Scientist: A loop tyrosine, offering both an aromatic ring and backbone hydrogen bonds, stands out in this site on an acyltransferase from Methanohalophilus.

The target sequence is: MRGVNIGNNVYVGYDVVFDRIHPELITVGDYSEIGDKCIISAHSRGTLTTRHAYPRKMEPIEIGSGVSITPGCIIIQGVTIGNDSIIGVGSVVSRDIPPNSLAMGYPARVIKKIGKEEQDKES

The starting minibinder, our first parent sequence, is: SRESLAERAERKLPSDAGAVEFLTEILTEVFTGEGDEDTRRLFEVLQRYQEAVAEKLIKEAESVEEAEAIWARDMRKALLSPEAQAVLRAAS

Structure prediction before any mutation:
Amino acid sequence: MRGVNIGNNVYVGYDVVFDRIHPELITVGDYSEIGDKCIISAHSRGTLTTRHAYPRKMEPIEIGSGVSITPGCIIIQGVTIGNDSIIGVGSVVSRDIPPNSLAMGYPARVIKKIGKEEQDKES
Amino acid sequence: SRESLAERAERKLPSDAGAVEFLTEILTEVFTGEGDEDTRRLFEVLQRYQEAVAEKLIKEAESVEEAEAIWARDMRKALLSPEAQAVLRAAS
Repeated sequence: MRGVNIGNNVYVGYDVVFDRIHPELITVGDYSEIGDKCIISAHSRGTLTTRHAYPRKMEPIEIGSGVSITPGCIIIQGVTIGNDSIIGVGSVVSRDIPPNSLAMGYPARVIKKIGKEEQDKES
Repeated sequence: SRESLAERAERKLPSDAGAVEFLTEILTEVFTGEGDEDTRRLFEVLQRYQEAVAEKLIKEAESVEEAEAIWARDMRKALLSPEAQAVLRAAS
């Protein structure tokens, strides 16, 4: 985690890879959890297979507070993951994720809003 | 690293958890450029399946735990599909 901007009470699992070239572009907010074997890369190498969906570039990654990133996720440069969101296992995040959301897949997309269920219960 | 894609699949696909681990290995290899042609072909087969699974999750999952369980189960089924298995057989 050397050079990564990590907040307080952050859990980082085993075999997590932070960008070794530009770790300073990565920010992880307080109380977030990063599951085993995640790759968090502020730059993209852009392969022949992926470059249409995931072009080569170098941009900051901002992971909010209270975010849960489950095992085996890949977080690509230039994304912001909003507070209190959950990234489902084995997802590739290449777009911003709003707060209070479950996102899954590759590319990850919002499956549901967590706070919407709480509002519905109150009504 | 000398273990074939098919041998890795055989070891990991007997369980939902293993299948998810295998999937993440495939994704990592494709995104880092370390995967070979068979890995790329498997990734391409899986794209159509994962899009359908994500749509199913949007429509049907009632909780985070349910979404994760459906994802693991259905992506394992995708890896066991005739299309995915054809890639694995050709890689062996």

How do they meet?

Colleague: That tyrosine is the target's Tyr106, and binder helices 2 and 3 gather around it, while helix 4 lies by the target's Leu102 and Met104. All structures and outcomes here come from computation, not from an assay.

Scientist: Would V30Y with A67L hurt how this binder sticks to the target?

Colleague: Yes, it's predicted to hurt badly. The binder's Val30, in helix 2, rests on target Thr49, and its Ala67, in helix 4, grazes target Leu102 and Met104. The mutant has no reliable placement. Both replacements add bulk, so crowding at either spot is plausible.

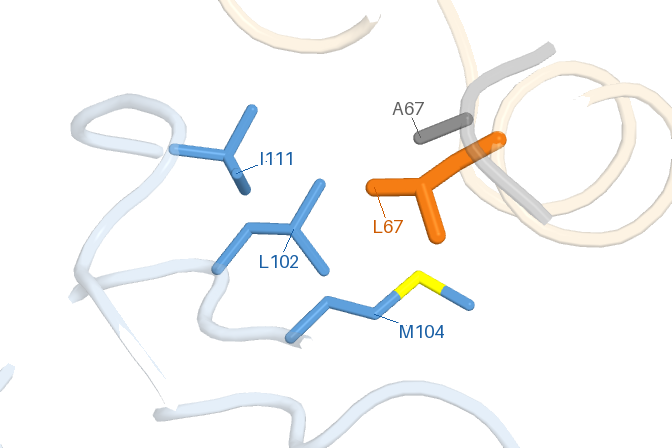
A67L beside target Leu102, Met104 and Ile111, with the old side chain gray, the new one orange and target residues blue. Dashes in these pictures mark polar contacts in a single prediction; the description keeps to bonds found in a majority of the models.

Scientist: Would F31M with W71L be a step backward?

Colleague: Yes, predicted binding worsens sharply. The binder's Phe31, in helix 2, sits among target Thr50, Tyr54, Ile74, Ile76 and Val92, and its Trp71, in helix 4, covers target Met104 and Gly105. No convincing complex remains. Methionine and leucine are hydrophobic too, so ring size and shape may matter at one or both positions.

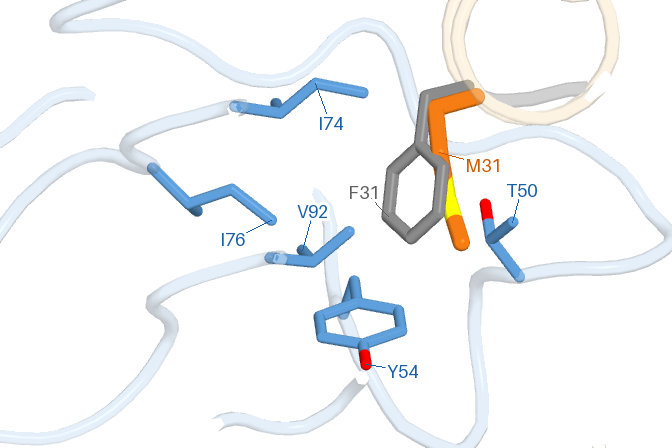
F31M overlaid on the parent's pose, among target Thr50, Tyr54, Ile74, Ile76 and Val92.

Scientist: Does Q50V compromise recognition of the target?

Colleague: No, predicted recognition improves. The binder's Gln50, in helix 3, touches target Tyr106 and hydrogen-bonds to its backbone. Valine gives up that bond but packs against both Gly105 and Tyr106, while binder Phe43 gains a backbone hydrogen bond with Tyr106. A compact nonpolar group seems to fit this loop better. This mutant becomes the parent sequence.

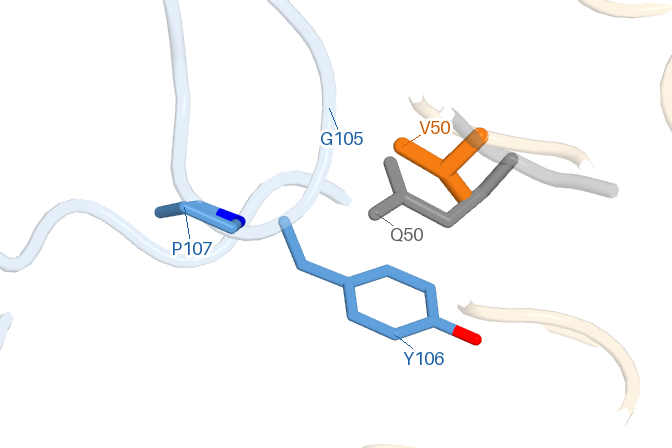
Q50V with target Gly105, Tyr106 and Pro107.

Scientist: Would A61V weaken the hold on the target?

Colleague: Yes, it's predicted to. Binder Ala61, in the loop after helix 3, brushes target Lys112, and valine also brushes Ile111. Binder Leu23 gains contact with target Tyr106, but Phe43 loses its bond to that tyrosine and Leu57 leaves target Met104. The larger side chain may nudge the binder out of position.

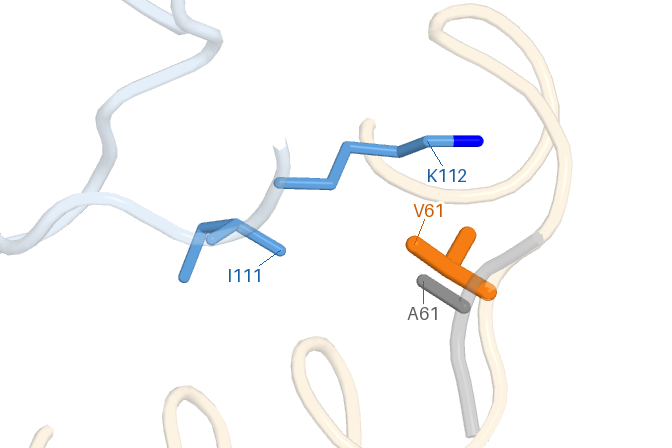
A61V near target Ile111 and Lys112.

Scientist: Would S63V, in the same loop, be a step backward?

Colleague: Yes, modelled binding worsens. Neither residue touches the target consistently, so contacts don't explain it. Serine often caps the start of a helix, and valine couldn't do that for helix 4, but this is a guess.

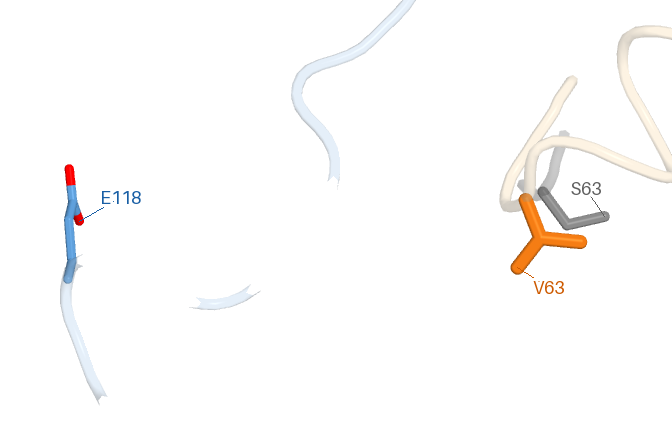
S63V with target Glu118.

Scientist: Does L46W compromise recognition?

Colleague: Yes, severely, in the prediction. Binder Leu46, in helix 3, only skims target Tyr106, and with tryptophan the binder finds no dependable position. A light contact evidently needn't mean spare room for a large ring.

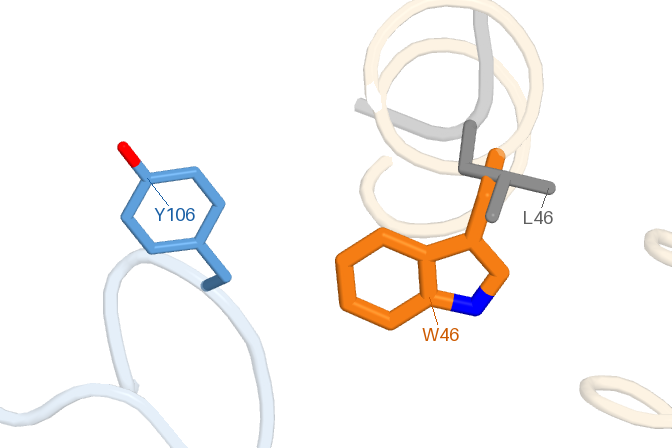
L46W beside target Tyr106.

Scientist: Would T24W with F31D hurt how the binder sticks?

Colleague: Yes, it's expected to hurt greatly. In helix 2, binder Thr24 lies against target Gly72, and Phe31 against target Thr50, Ile74 and Val92. The mutant's placement is uncertain. Tryptophan could crowd the glycine, and aspartate would put a charge in a greasy patch. Either might suffice.

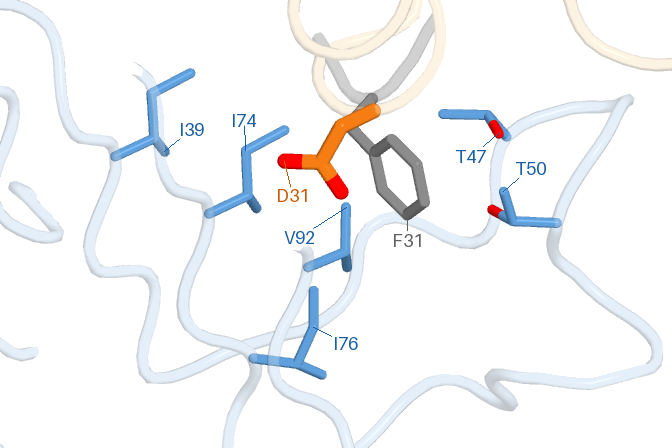
F31D overlaid on the parent's pose, with target residues including Thr50, Ile74, Ile76 and Val92.

Scientist: Would R40Q with W71N be a step backward?

Colleague: Yes, a long one for predicted binding. Binder Arg40, in helix 3, leans on target Thr49. Trp71 covers target Met104 and Gly105 and hydrogen-bonds to the backbone of Val89. No credible arrangement survives. Asparagine can donate a hydrogen bond but lacks the ring's reach and surface, which makes it a suspect, though R40Q may contribute.

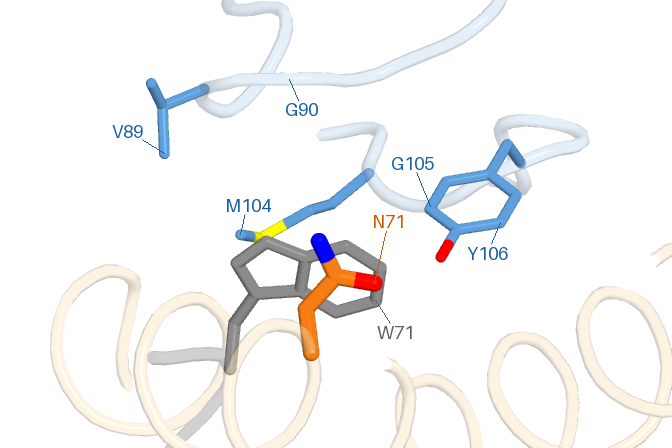
W71N with target Val89, Gly90, Met104, Gly105 and Tyr106.

Scientist: Does E55L with V64A compromise recognition?

Colleague: Yes, predicted recognition suffers heavily. Binder Glu55, in helix 3, forms a salt bridge with target Arg109, and Val64, in helix 4, packs against target Ile86. The mutant doesn't dock convincingly. Leucine removes the charge and alanine trims the hydrophobic contact, and their effects can't be separated.

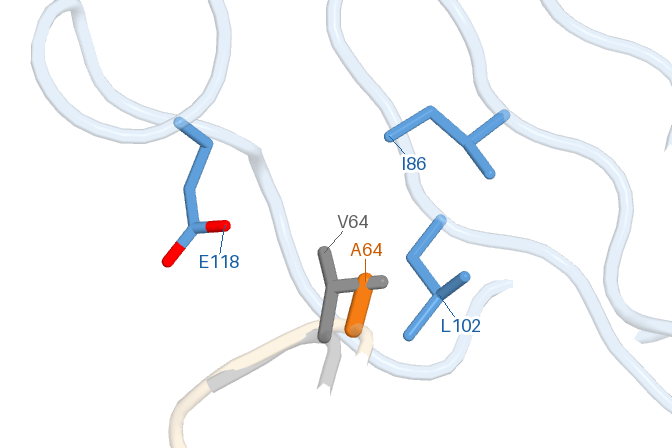
V64A overlaid on the parent's pose, with target Ile86, Leu102 and Glu118.

Scientist: Would Q47P with I58K, both in helix 3, hurt the binder's grip?

Colleague: Yes, it's predicted to hurt. Binder Gln47 packs against target Tyr106, whereas proline hardly reaches it, and Phe43's bond to that tyrosine disappears. Lys58 keeps Ile58's contact with target Ile111 and backbone bond with Lys112, and adds contact with Arg109. Proline may distort the helix, though lysine beside a positive arginine could also cost something.

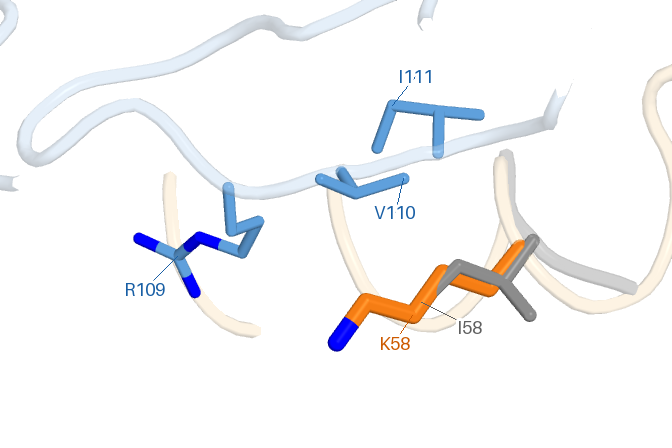
I58K with target Arg109, Val110 and Ile111.

Scientist: Would T32L be a step backward?

Colleague: Yes, computed binding worsens. Binder Thr32, in helix 2, lightly touches target Ile39 and Arg45. Leucine packs more fully on Ile39 and no longer touches Arg45. The contacts don't clearly explain the decline, but a small polar residue may suit this spot better.

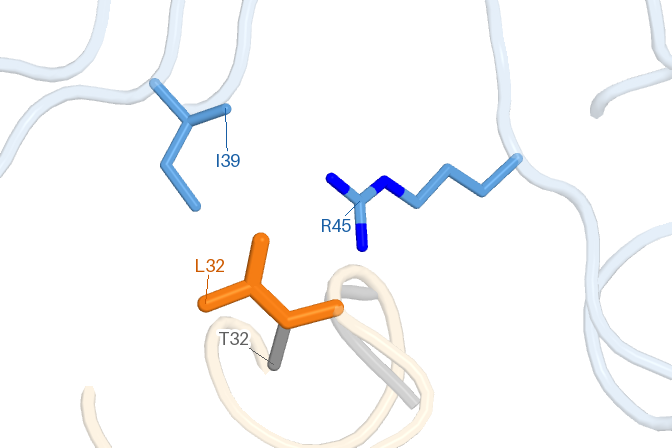
T32L with target Ile39 and Arg45.

Scientist: Does A61E compromise recognition?

Colleague: Yes, the predicted damage is large. Binder Ala61 brushes target Lys112, so a salt bridge looks tempting, yet glutamate leaves no trustworthy complex. Together with the valine result, that suggests this loop position needs to stay small.

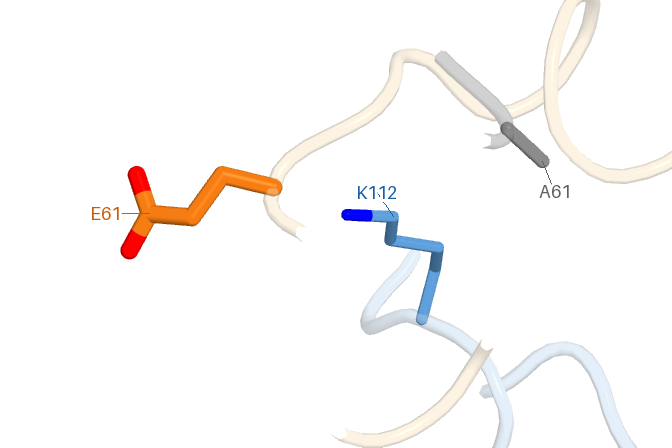
A61E overlaid on the parent's pose, near target Lys112.

Scientist: Would R48E with V53I hurt how the binder sticks?

Colleague: No, it should help, actually, going by the prediction. Neither helix 3 position holds a steady target contact before or after, so contacts offer no explanation. The charge reversal or better packing within the binder might be responsible. Both replacements enter the parent sequence.

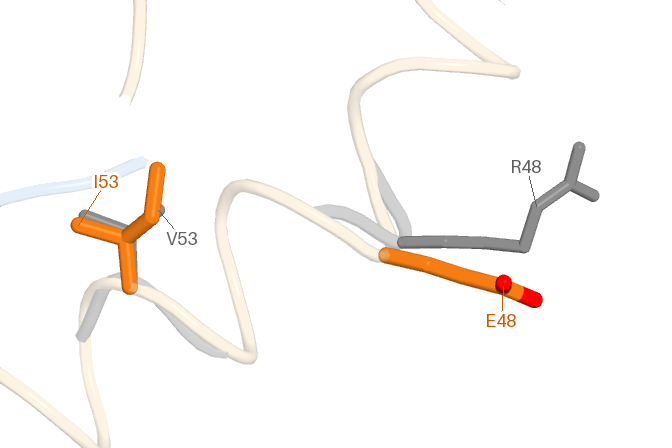
R48E and V53I, with no target residue close enough to be drawn.

Scientist: Would E51D with A54V be a step backward?

Colleague: No, a predicted step forward. In helix 3, binder Glu51 grazes target Arg109, and aspartate grazes Tyr106 as well. Binder Ala54 only skims target Arg109 and Ile111, while valine packs against Arg109. An arginine's long stem can take nonpolar packing, which may help, though neither replacement can claim sole credit. The parent sequence takes both.

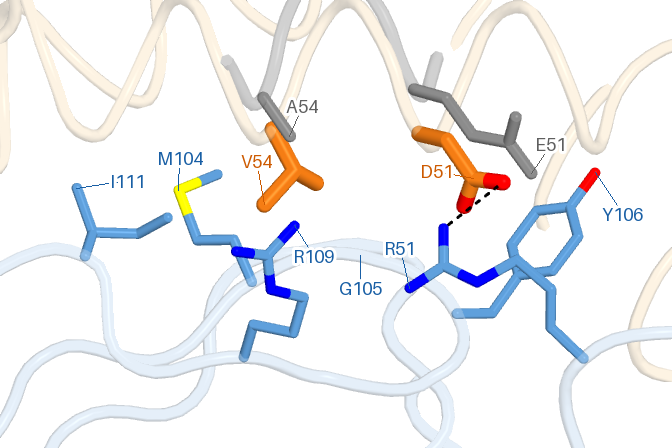
A54V and E51D with target residues including Tyr106, Arg109 and Ile111.

Scientist: Does V30L with L57I compromise recognition?

Colleague: Yes, modelled recognition falls steeply. Binder Val30 has no steady target contact in this parent, and leucine just reaches target Leu48. In helix 3, binder Leu57 spans target Met104 and Ile111, but isoleucine keeps only Ile111. Branching nearer the backbone may cost that reach, although V30L could share the blame.

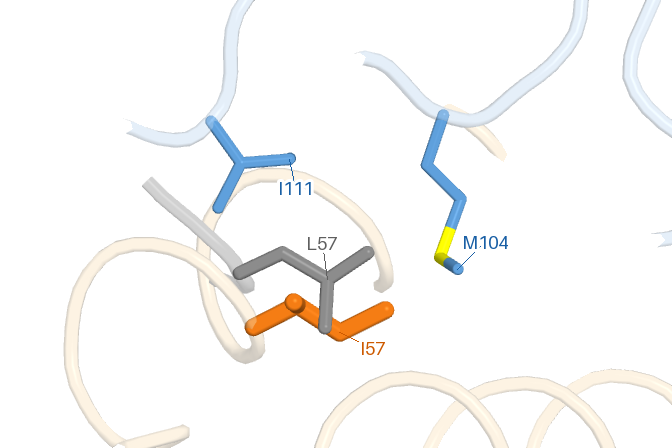
L57I with target Met104 and Ile111.

Scientist: Would T24A with E55D hurt the binder's hold?

Colleague: No, likely no real effect on predicted binding. Binder Ala24 still rests on target Gly72, and Asp55 retains the salt bridge with target Arg109. Backbone hydrogen bonds appear from binder Asp51 to target Arg109 and from binder Glu62 to target Lys112, while Leu57 loses Met104. Keeping one residue small and the other acidic seems sufficient. The parent sequence stays as it is.

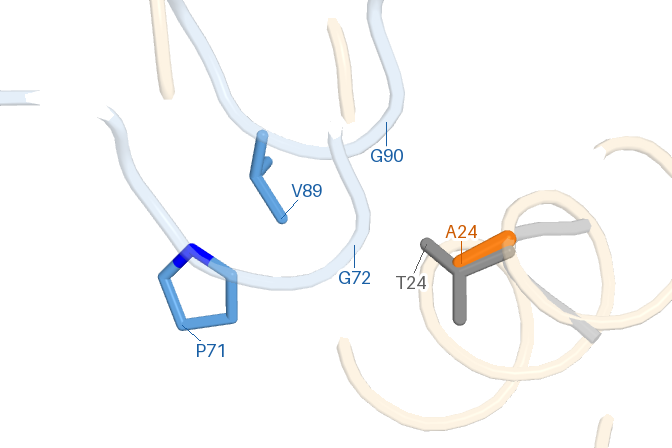
T24A with target Pro71, Gly72, Val89 and Gly90.

Scientist: Would L46F with D51E be a step backward?

Colleague: Yes, predicted binding worsens. Binder Phe46 skims target Tyr106 as leucine does, while Glu51 loses aspartate's light contacts with target Tyr106 and Arg109. Binder Leu23 gains contact with the tyrosine, but Phe43 and Gln47 lose their hydrogen bonds to it. A ring at 46 may disturb this area, as with tryptophan, though the reversion at 51 may matter too.

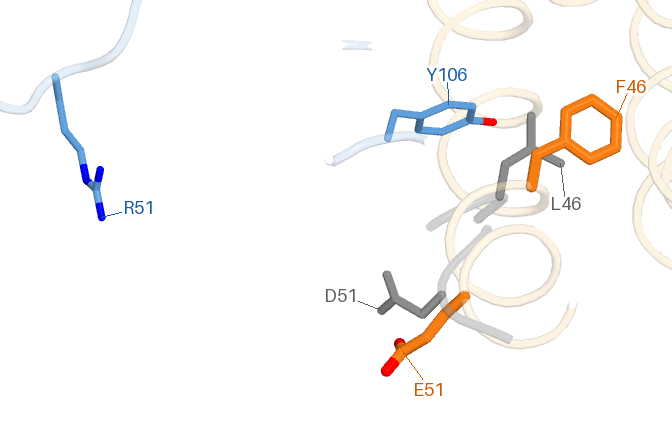
D51E and L46F with target Arg51 and Tyr106.

Scientist: Which design comes out best overall?

Colleague: The one carrying R48E, Q50V, E51D, V53I and A54V, all in helix 3. It is predicted to bind far better than the starting design, with a confidently modelled interface.

Its sequence is: SRESLAERAERKLPSDAGAVEFLTEILTEVFTGEGDEDTRRLFEVLQEYVDAIVEKLIKEAESVEEAEAIWARDMRKALLSPEAQAVLRAAS

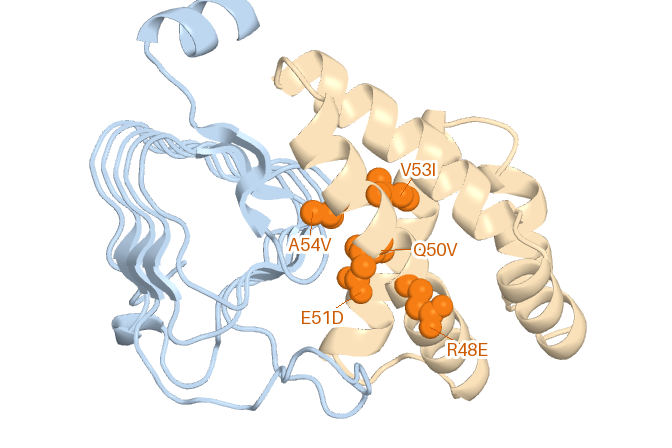
The whole final complex, with the target pale blue, the binder pale orange and side chains that differ from the start as orange spheres.

Scientist: So what does this target want from a binder?

Colleague: The predictions favor enclosing target Tyr106 with binder Leu27, Phe43, Gln47 and a compact, nonpolar Val50, with hydrogen bonds from Phe43 and Gln47. They favor keeping Phe31 in the target's Ile74, Ile76 and Val92 patch and Trp71 over Met104 and Gly105, though the evidence for both rings comes from double mutants. Target Arg109 suits valine at binder position 54 and an acid at 55, perhaps with aspartate at 51. Hydrophobic binder residues Leu57, Ile58 and Val64 cover the target's Met104, Ile111 and Leu102.

They also favor small residues at binder positions 24 and 61, threonine at 32 and serine at 63. Avoid rings at 46, and be wary of proline in helix 3, charge at 31 and extra bulk at 30 or 67. In these models, enlarging a side chain that only brushes the target usually costs more than it gains.